# Side-chain replacements in a minibinder against SufU

Target, the Fe-S cluster assembly sulfur transfer protein SufU from Gammaproteobacteria: MLNENKNLYKDKLLQHFKQPKNKHSAPFDAHMLTARGSNPRCGDDIELGVSLAHINGIKHIEHVGFRGRACSICIASASMMTEVVSNLTCQEALKLANTMQAWIKDTSIDERHIPELLQPLLAVRGHPARHKCVLLAWNALASALSIDAPKLTTAE

Starting minibinder, 65 residues: NILEDLGIKAENLDEVLIKFLFFLPRMEEPPDSPYIEYYFIPEETGKRYVIYEDKETGEYRIEEL

Computed backbone of the complex, before any changes:
Amino acid sequence: MLNENKNLYKDKLLQHFKQPKNKHSAPFDAHMLTARGSNPRCGDDIELGVSLAHINGIKHIEHVGFRGRACSICIASASMMTEVVSNLTCQEALKLANTMQAWIKDTSIDERHIPELLQPLLAVRGHPARHKCVLLAWNALASALSIDAPKLTTAE
Amino acid sequence: NILEDLGIKAENLDEVLIKFLFFLPRMEEPPDSPYIEYYFIPEETGKRYVIYEDKETGEYRIEEL
């Protein structure tokens, strides 16, 4: 079997680790939703910032960025997440975050059913110790969007 | 050398980084240093390593901390 796809996946992960997309050095603006992702055992400590836009009465993700310090896999996953969730509705982004655990842990799920931009993250399937690292940004995203949703639901 | 002790053969730094991709804890790029620094702790050994990459030449070395 050719290892061409596996080499491409690792190359993409390395690119996102060395030159992460939407990584910030400064605190997020006050209007942004924020959530922290922390895994002290692996040394991961990130914060997400999410800005929303309303388009035709529906909340969309306008921008997601992250800041902080983390391992290579956490950084690469956060970088890829920020790209794939741009312009999704909040509902679509929450759905994607919720299914990432299944996609990473269940090797029976065909990789062709996973968004192309996220397929490199499947390389962690052979590394169970890295599953928490790869999911950290996704869990933080779900937290950021849920904080807005419960608060808005209560106030409305 | 550390790479030989770990059984790693690589022609360039990217090949080394890919081998340790799942054990690279973080990358640092101090603005006042000629080097990019890659810190990692292989889970099996628990030993701490750093790779220094020269920003201009791309030459690298690895050290155990």

The site combined a hydrophobic target surface (Leu13, Leu14, Phe17, Ile73, Ala123, Val124) with polar Ser72 and His127 and basic Lys10, Lys18, Arg69 and Arg130. The binder met it with its second helix, the following loop and two strands. All structures and binding outcomes here are predictions, with no affinity measurements behind them.

Each variant was made from the current lead, initially the starting design, and compared with it. Replacements were always in the binder.

## 1. Leu24 to Asp, Pro25 to Ile

Leu24, in the loop, lay against target Phe17 and hydrogen-bonded through its backbone to Ser72. Pro25, in the first strand, only grazed the target. The pair of replacements was expected to help greatly, and this variant became the current lead.

Asp24 made little contact, but Ile25 took over the Phe17 packing and backbone pairing with Ser72. Binder Arg26 gained a salt bridge to target Asp44 and a hydrogen bond to Cys42. Unlike proline, isoleucine has a backbone NH to donate, which may have contributed.

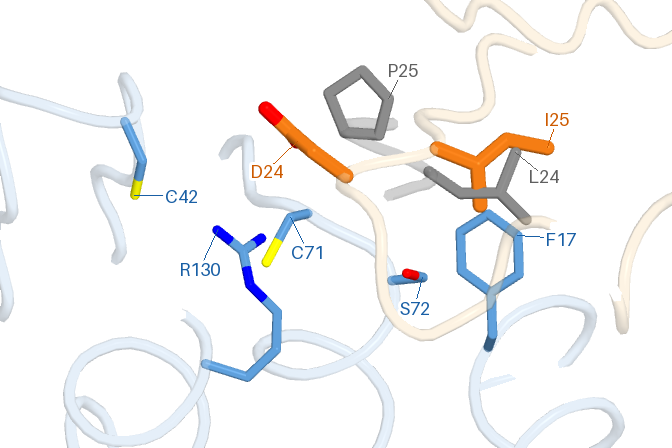
Leu24 to Asp and Pro25 to Ile near target Phe17 and Ser72, with old side chains gray, new ones orange and target residues blue. These views use one predicted model apiece and draw its polar contacts as dashes; the text goes by what most predictions agree on, which may be fewer bonds.

## 2. Phe22 to Ser, Ile25 to Leu, Met27 to Gln, Glu28 to Asp

Loop residue Phe22 nestled among target Leu13, Ile73, Ala123, Val124 and His127. On the strand, Ile25 and Met27 touched target Phe17, and Glu28 paired with target Arg69. These replacements were expected to hurt.

The strand kept most contacts, but Ser22 made only a backbone hydrogen bond to target Arg130. Losing the ring's hydrophobic packing was a likely cost.

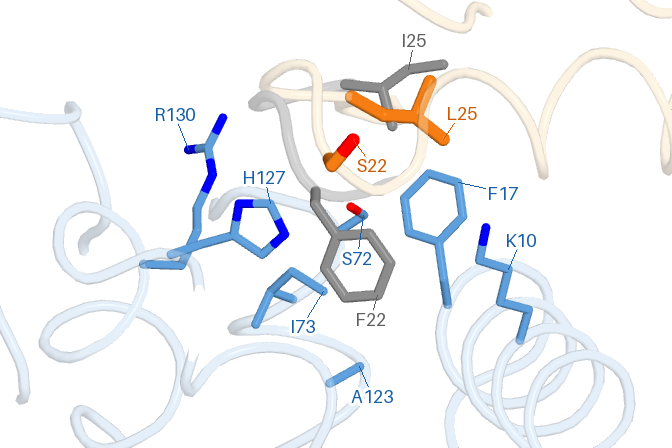
Phe22 to Ser and Ile25 to Leu, with target Phe17, Ile73 and Arg130.

## 3. Ile18 to Val, Phe22 to Tyr, Phe23 to Val, Asp24 to Leu

Helix residue Ile18 touched target Lys10 and Leu14, and Phe22 covered the patch around target Val124. Phe23 and Asp24 made only glancing contact. The combination was expected to help and was carried forward as the current lead.

Tyr22 packed against target Ile73, Val124, His127 and Arg130 and hydrogen-bonded to the Ala123 backbone. Leu24 reclaimed target Phe17 and Ser72 from Ile25. The Val18 backbone bonded to target Lys10, while Val23 had no lasting contact. Added hydrogen bonding alongside hydrophobic packing plausibly helped, though no replacement was isolated.

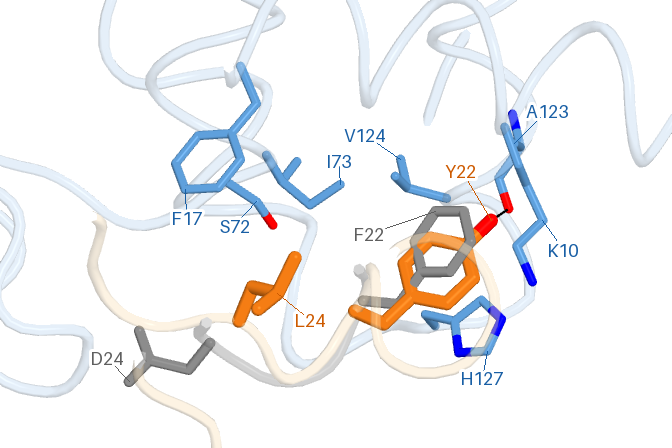
Phe22 to Tyr and Asp24 to Leu, with target Phe17, Ser72 and Ala123.

## 4. Leu17 to Ala, Leu24 to Trp, Met27 to Lys, Glu28 to His

Helix residue Leu17 rested on target Leu14 and Lys18, Leu24 and Met27 covered target Phe17, and Glu28 bridged to target Arg69. This set was expected to hurt badly.

No reliable binding pose emerged, so the cause was uncertain. Alanine offers less packing surface, tryptophan adds bulk, and lysine may have been repelled by target Lys18.

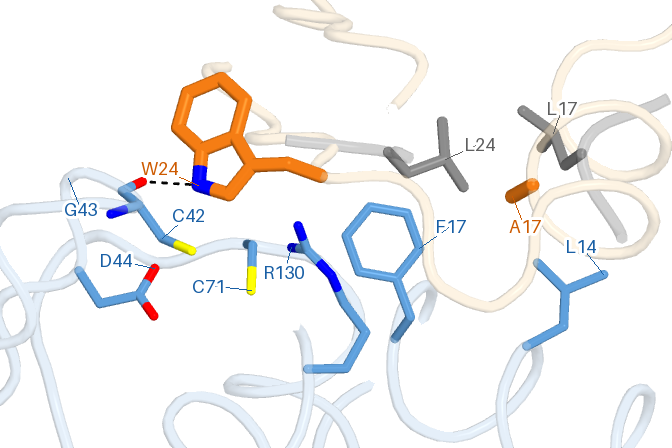
Leu24 to Trp and Leu17 to Ala, with target Leu14, Phe17 and Cys71.

## 5. Leu17 to Phe, Leu21 to Phe, Arg26 to Leu, Met27 to Phe

Loop residue Leu21 contacted target Lys10, Leu13, Leu14 and Ile73. Leu17 and Met27 both touched target Lys18, and Arg26 sat near the like-charged target Arg69. Together, the replacements were expected to hurt severely.

The binder could not be placed with confidence. Three new rings may have crowded the interface, outweighing any relief of charge repulsion.

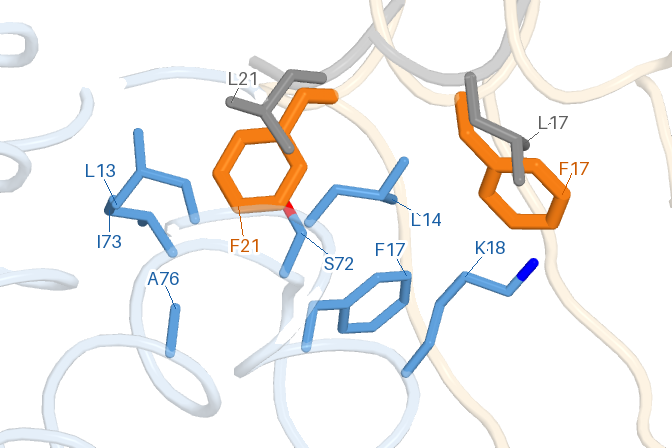
Leu21 to Phe and Leu17 to Phe, with target Leu13, Leu14 and Ile73.

## 6. Lys19 to Arg, Leu21 to His, Leu24 to Ile, Tyr38 to Leu

Lys19 had no stable contact, Leu21 and Leu24 packed around target Ser72, and Tyr38, on the second strand, touched target Lys18. The variant was expected to hurt binding substantially.

Its position on the target was unresolved. Placing polar histidine in the hydrophobic seat of Leu21 was one possible cause.

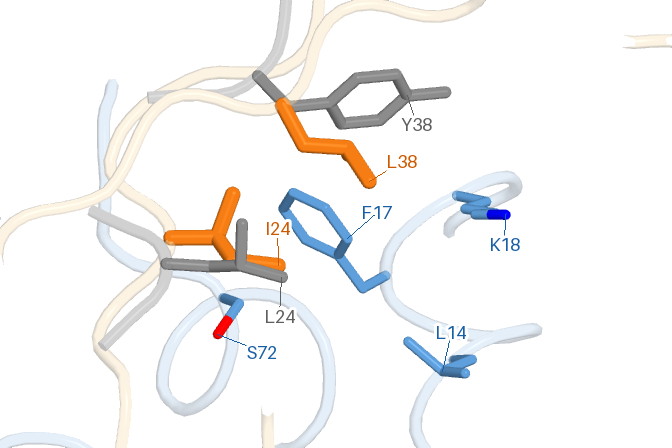
Leu24 to Ile and Tyr38 to Leu, with target Phe17, Lys18 and Ser72.

## 7. Leu17 to Asn, Glu28 to Met

Leu17 covered target Leu14 and Lys18, while Glu28 offset the charge of target Arg69. Replacing both was expected to hurt greatly.

No dependable complex was predicted. Asparagine is a poor substitute for a hydrophobic side chain and methionine cannot form a salt bridge, so either could have been responsible.

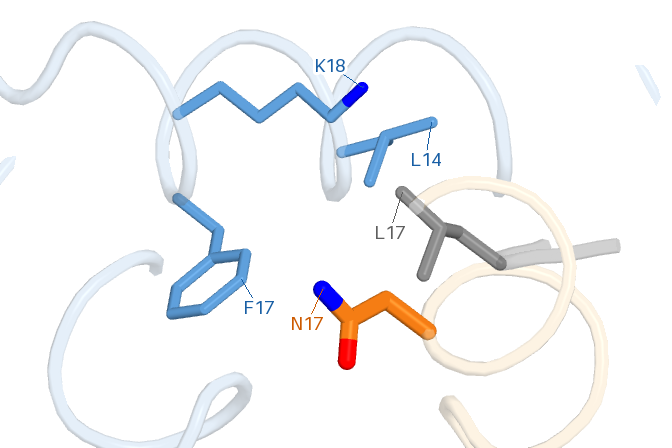
Leu17 to Asn, with target Leu14, Phe17 and Lys18.

## 8. Leu17 to Tyr, Tyr22 to Ala

Leu17 lay on target Leu14 and Lys18, and Tyr22 spanned target Ile73, Val124, His127 and Arg130. The two replacements were expected to hurt considerably.

The pose was too uncertain to assign contacts. Alanine presumably left the ring's patch uncovered, while the effect of the larger residue at 17 could not be separated.

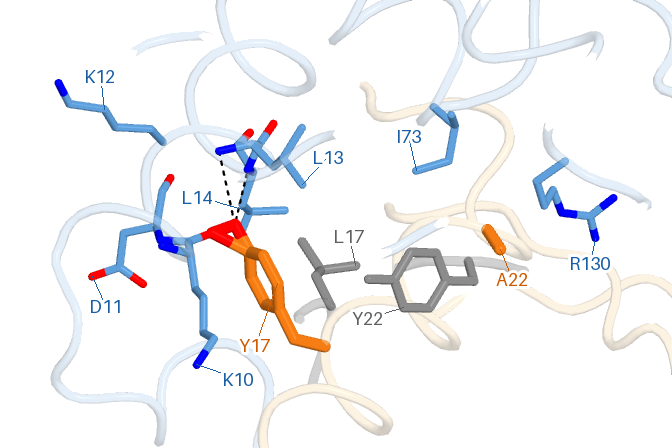
Tyr22 to Ala and Leu17 to Tyr, with target Leu14, Ile73 and Arg130.

## 9. Leu21 to Phe, Tyr22 to Val, Leu24 to Met, Ile25 to Val

Leu21 and Tyr22 shared target Ile73, Leu24 lay on target Phe17, and Ile25 brushed target Ala70 and Cys71. This combination was expected to hurt sharply.

Phe21 reached further, to target Phe17 and Ala76, and Met24 preserved leucine's contacts. However, Val22 packed only against target His127, and the Glu28 salt bridge disappeared. These losses probably outweighed the broader contact at 21.

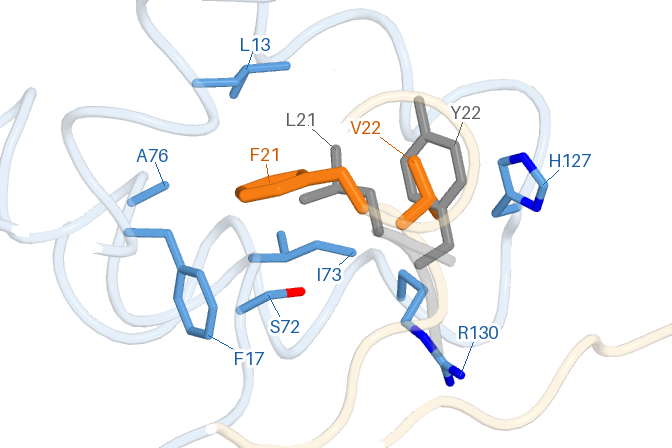
Leu21 to Phe and Tyr22 to Val, with target Phe17, Ala76 and His127.

## 10. Leu17 to Tyr, Leu21 to Tyr, Leu24 to Asn, Glu28 to Asp

The three leucines covered the surface around target Leu14 and Phe17, and Glu28 reached target Arg69. Changing all four was expected to hurt badly.

No trustworthy pose was found. Two bulky rings and a polar amide may have matched this hydrophobic surface poorly.

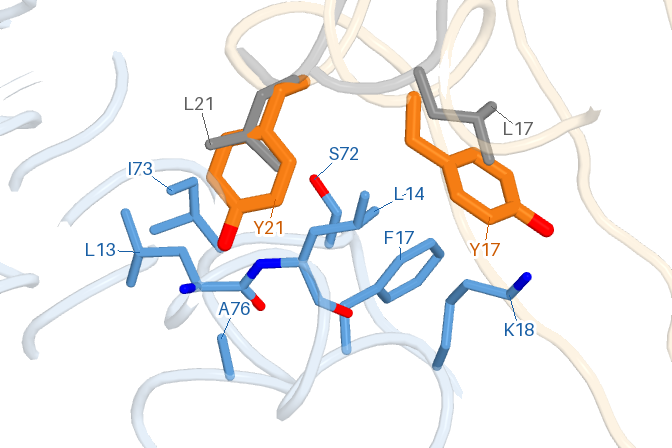
Leu21 to Tyr and Leu17 to Tyr, with target Leu14, Phe17 and Ile73.

## 11. Asp14 to Glu, Val18 to Ala, Leu24 to His, Ile25 to Lys

On the helix, Asp14 formed a salt bridge with target Lys18, and Val18 touched target Lys10 and Leu14. Leu24 engaged target Phe17 and Ser72, while Ile25 was peripheral. The replacements were expected to hurt severely.

The binding mode was left undefined. Reduced hydrophobic packing and extra positive charge near a basic site were both possible causes.

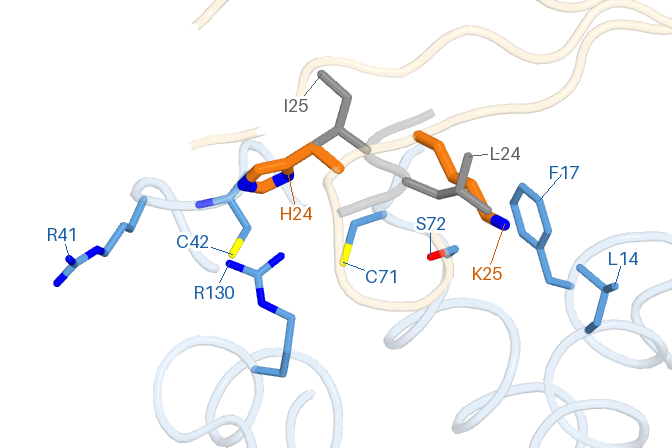
Leu24 to His and Ile25 to Lys, with target Phe17, Arg41 and Arg130.

## 12. Tyr22 to Asp, Leu24 to Phe, Met27 to Arg, Glu28 to Asp

Tyr22 occupied the target's Val124 patch, Leu24 and Met27 touched target Phe17, and Glu28 paired with target Arg69. This variant was expected to hurt binding greatly.

Asp28 kept the salt bridge and Arg27 still touched Phe17, but Asp22 lost the ring's packing. Phe24 shifted to target Cys42, Cys71, Arg130 and Cys133, giving up the Ser72 hydrogen bonds. The damage probably arose in the loop.

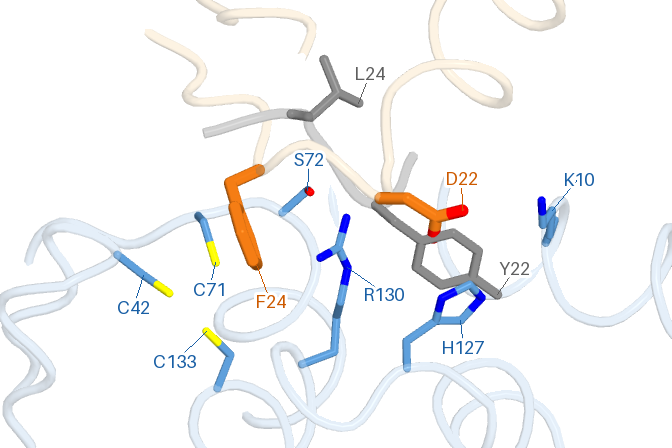
Tyr22 to Asp and Leu24 to Phe, with target Cys42, Cys71 and Arg130.

## 13. Leu21 to Tyr, Tyr22 to His

Leu21 sat against target Leu13, Leu14 and Ile73, and Tyr22 bonded to the target Ala123 backbone. The pair was expected to hurt substantially.

Tyr21 gained hydrogen bonds to target Ala123 and His127, but His22 packed only against His127, and the binder helix lost contacts. The new bonds apparently did not compensate.

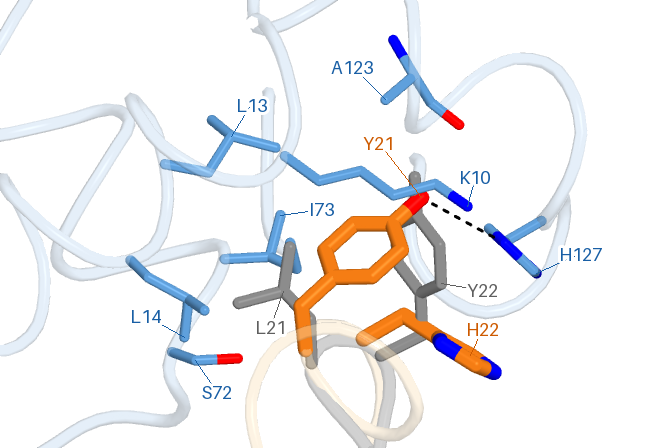
Leu21 to Tyr and Tyr22 to His, with target Ile73, Ala123 and His127.

## 14. Val16 to Ile, Val18 to Ile, Tyr22 to Phe, Ile25 to Pro

Val18 and Tyr22 hydrogen-bonded to target Lys10 and Ala123, respectively, whereas Val16 and Ile25 made little or no contact. The set was expected to hurt.

Both bonds disappeared, although Phe22 still covered its patch. Pro25 took over target Phe17 from Leu24, and Leu21 left target Leu14 and Ile73. The lost bonds and rearranged loop may explain the decline. Pro25 paired with the target Ser72 backbone here, so that pairing did not require an NH at 25.

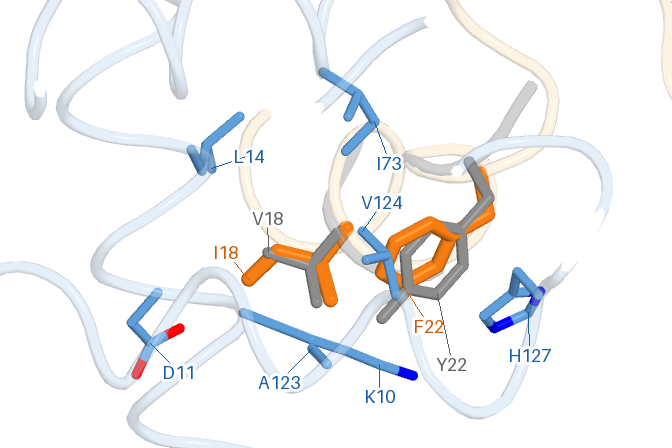
Tyr22 to Phe and Val18 to Ile, with target Lys10, Ala123 and Val124.

## 15. Asp14 to Phe, Leu17 to Gln, Val18 to Arg, Leu24 to Asn

The three helix residues surrounded target Leu14, with Asp14 also bridging to target Lys18. Leu24 held target Phe17 and Ser72. Replacing them was expected to hurt badly.

Gln17 hydrogen-bonded to target Lys18 and Arg18 paired with target Asp11, but the original salt bridge was gone. Asn24 moved to target Cys71 and Arg130, leaving Phe17 to binder Ile25. The new polar contacts seemingly could not repay these changes.

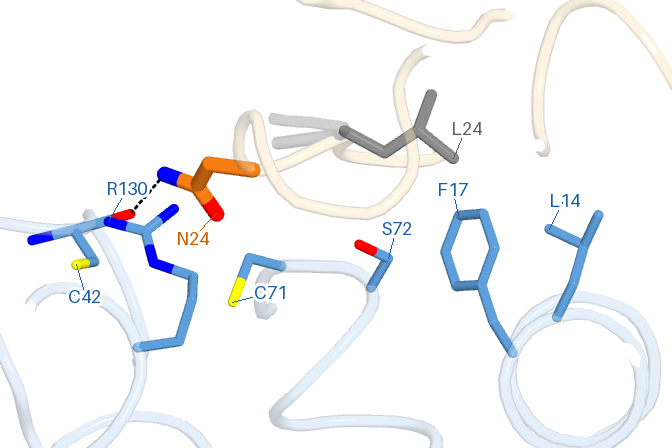
Leu24 to Asn, with target Phe17, Cys71 and Arg130.

## 16. Asp14 to Asn, Leu21 to Met, Tyr22 to Phe, Ile25 to Thr

Asp14 paired with target Lys18, Leu21 and Tyr22 met at target Ile73, and Ile25 skimmed target Ala70 and Cys71. These replacements were expected to hurt.

Asn14 lost the salt bridge, Met21 no longer reached Ile73, and Phe22 packed without bonding to target Ala123. Retaining a large ring at 22 may have limited the harm.

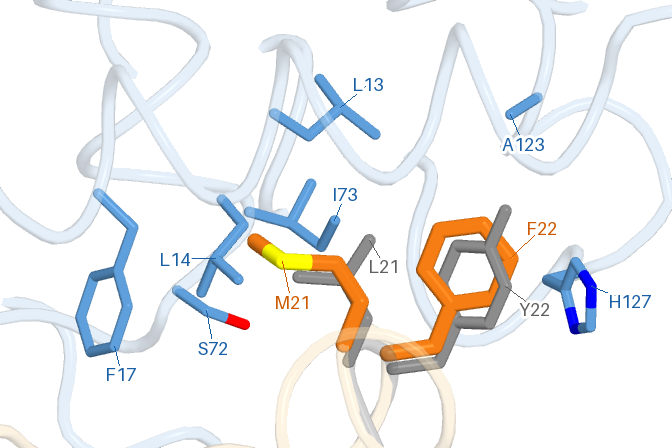
Tyr22 to Phe and Leu21 to Met, with target Leu13, Ile73 and Ala123.

## 17. Val18 to Leu, Tyr22 to Glu

Val18 touched target Lys10 and Leu14, and Tyr22 lay across the target's Val124 patch. The two replacements were expected to hurt greatly.

Leu18 added contact with target Asp11 but lost the backbone bond to Lys10. Glu22 formed a salt bridge with that lysine while abandoning target Ile73 and Val124. A charge pair was probably a poor exchange for aromatic packing.

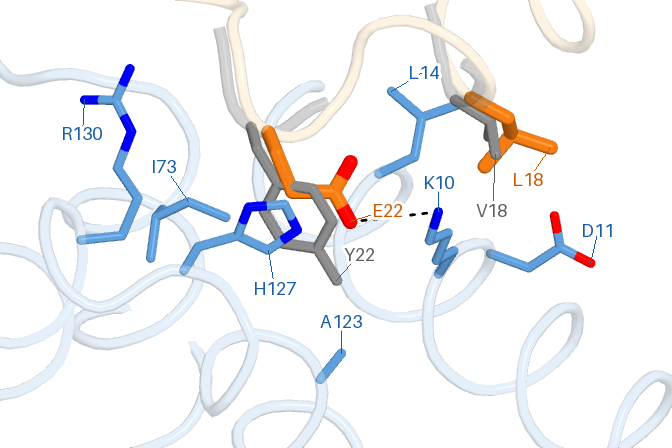
Tyr22 to Glu and Val18 to Leu, with target Lys10, Asp11 and Ile73.

## The best design and what the predictions favor

Variant 3 was the best overall: NILEDLGIKAENLDEVLVKFLYVLIRMEEPPDSPYIEYYFIPEETGKRYVIYEDKETGEYRIEEL

It differed from the start by Ile18 to Val, Phe22 to Tyr, Phe23 to Val and Pro25 to Ile, with Leu24 restored. Together, these were expected to help binding greatly.

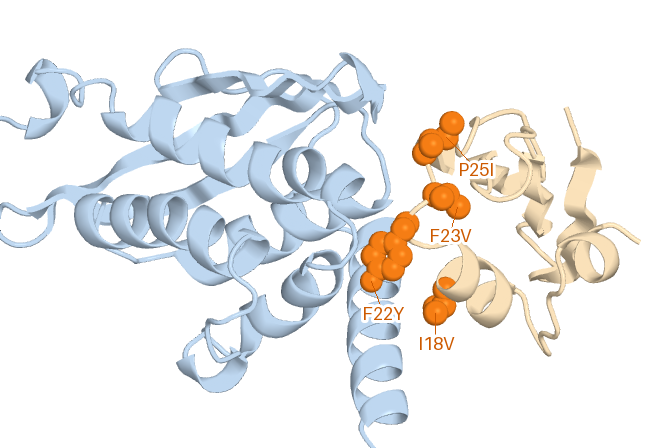
The final complex, with the target pale blue, the binder pale orange and side chains that differ from the start as orange spheres.

The predictions favored a hydrophobic loop secured by backbone hydrogen bonds to target Ser72. Its best form had leucine at 21 against target Leu13, Leu14 and Ile73, and a large ring at 22, preferably tyrosine, which could also bond to target Ala123. Leucine at 24 covered target Phe17, although residue 25 could assume that role.

Around the loop, binder Leu17, Val18, Met27 and Tyr38 supplied packing along the target helix carrying Leu14 and Lys18. Acidic residues at 14 and 28 matched target Lys18 and Arg69.

The predictions disfavored small or acidic residues or histidine at 22, rings at 21 or 24, and replacing Leu17. New polar contacts did not rescue variants that lost the packing at 22. Because every variant combined replacements, these preferences remain inferences about individual positions.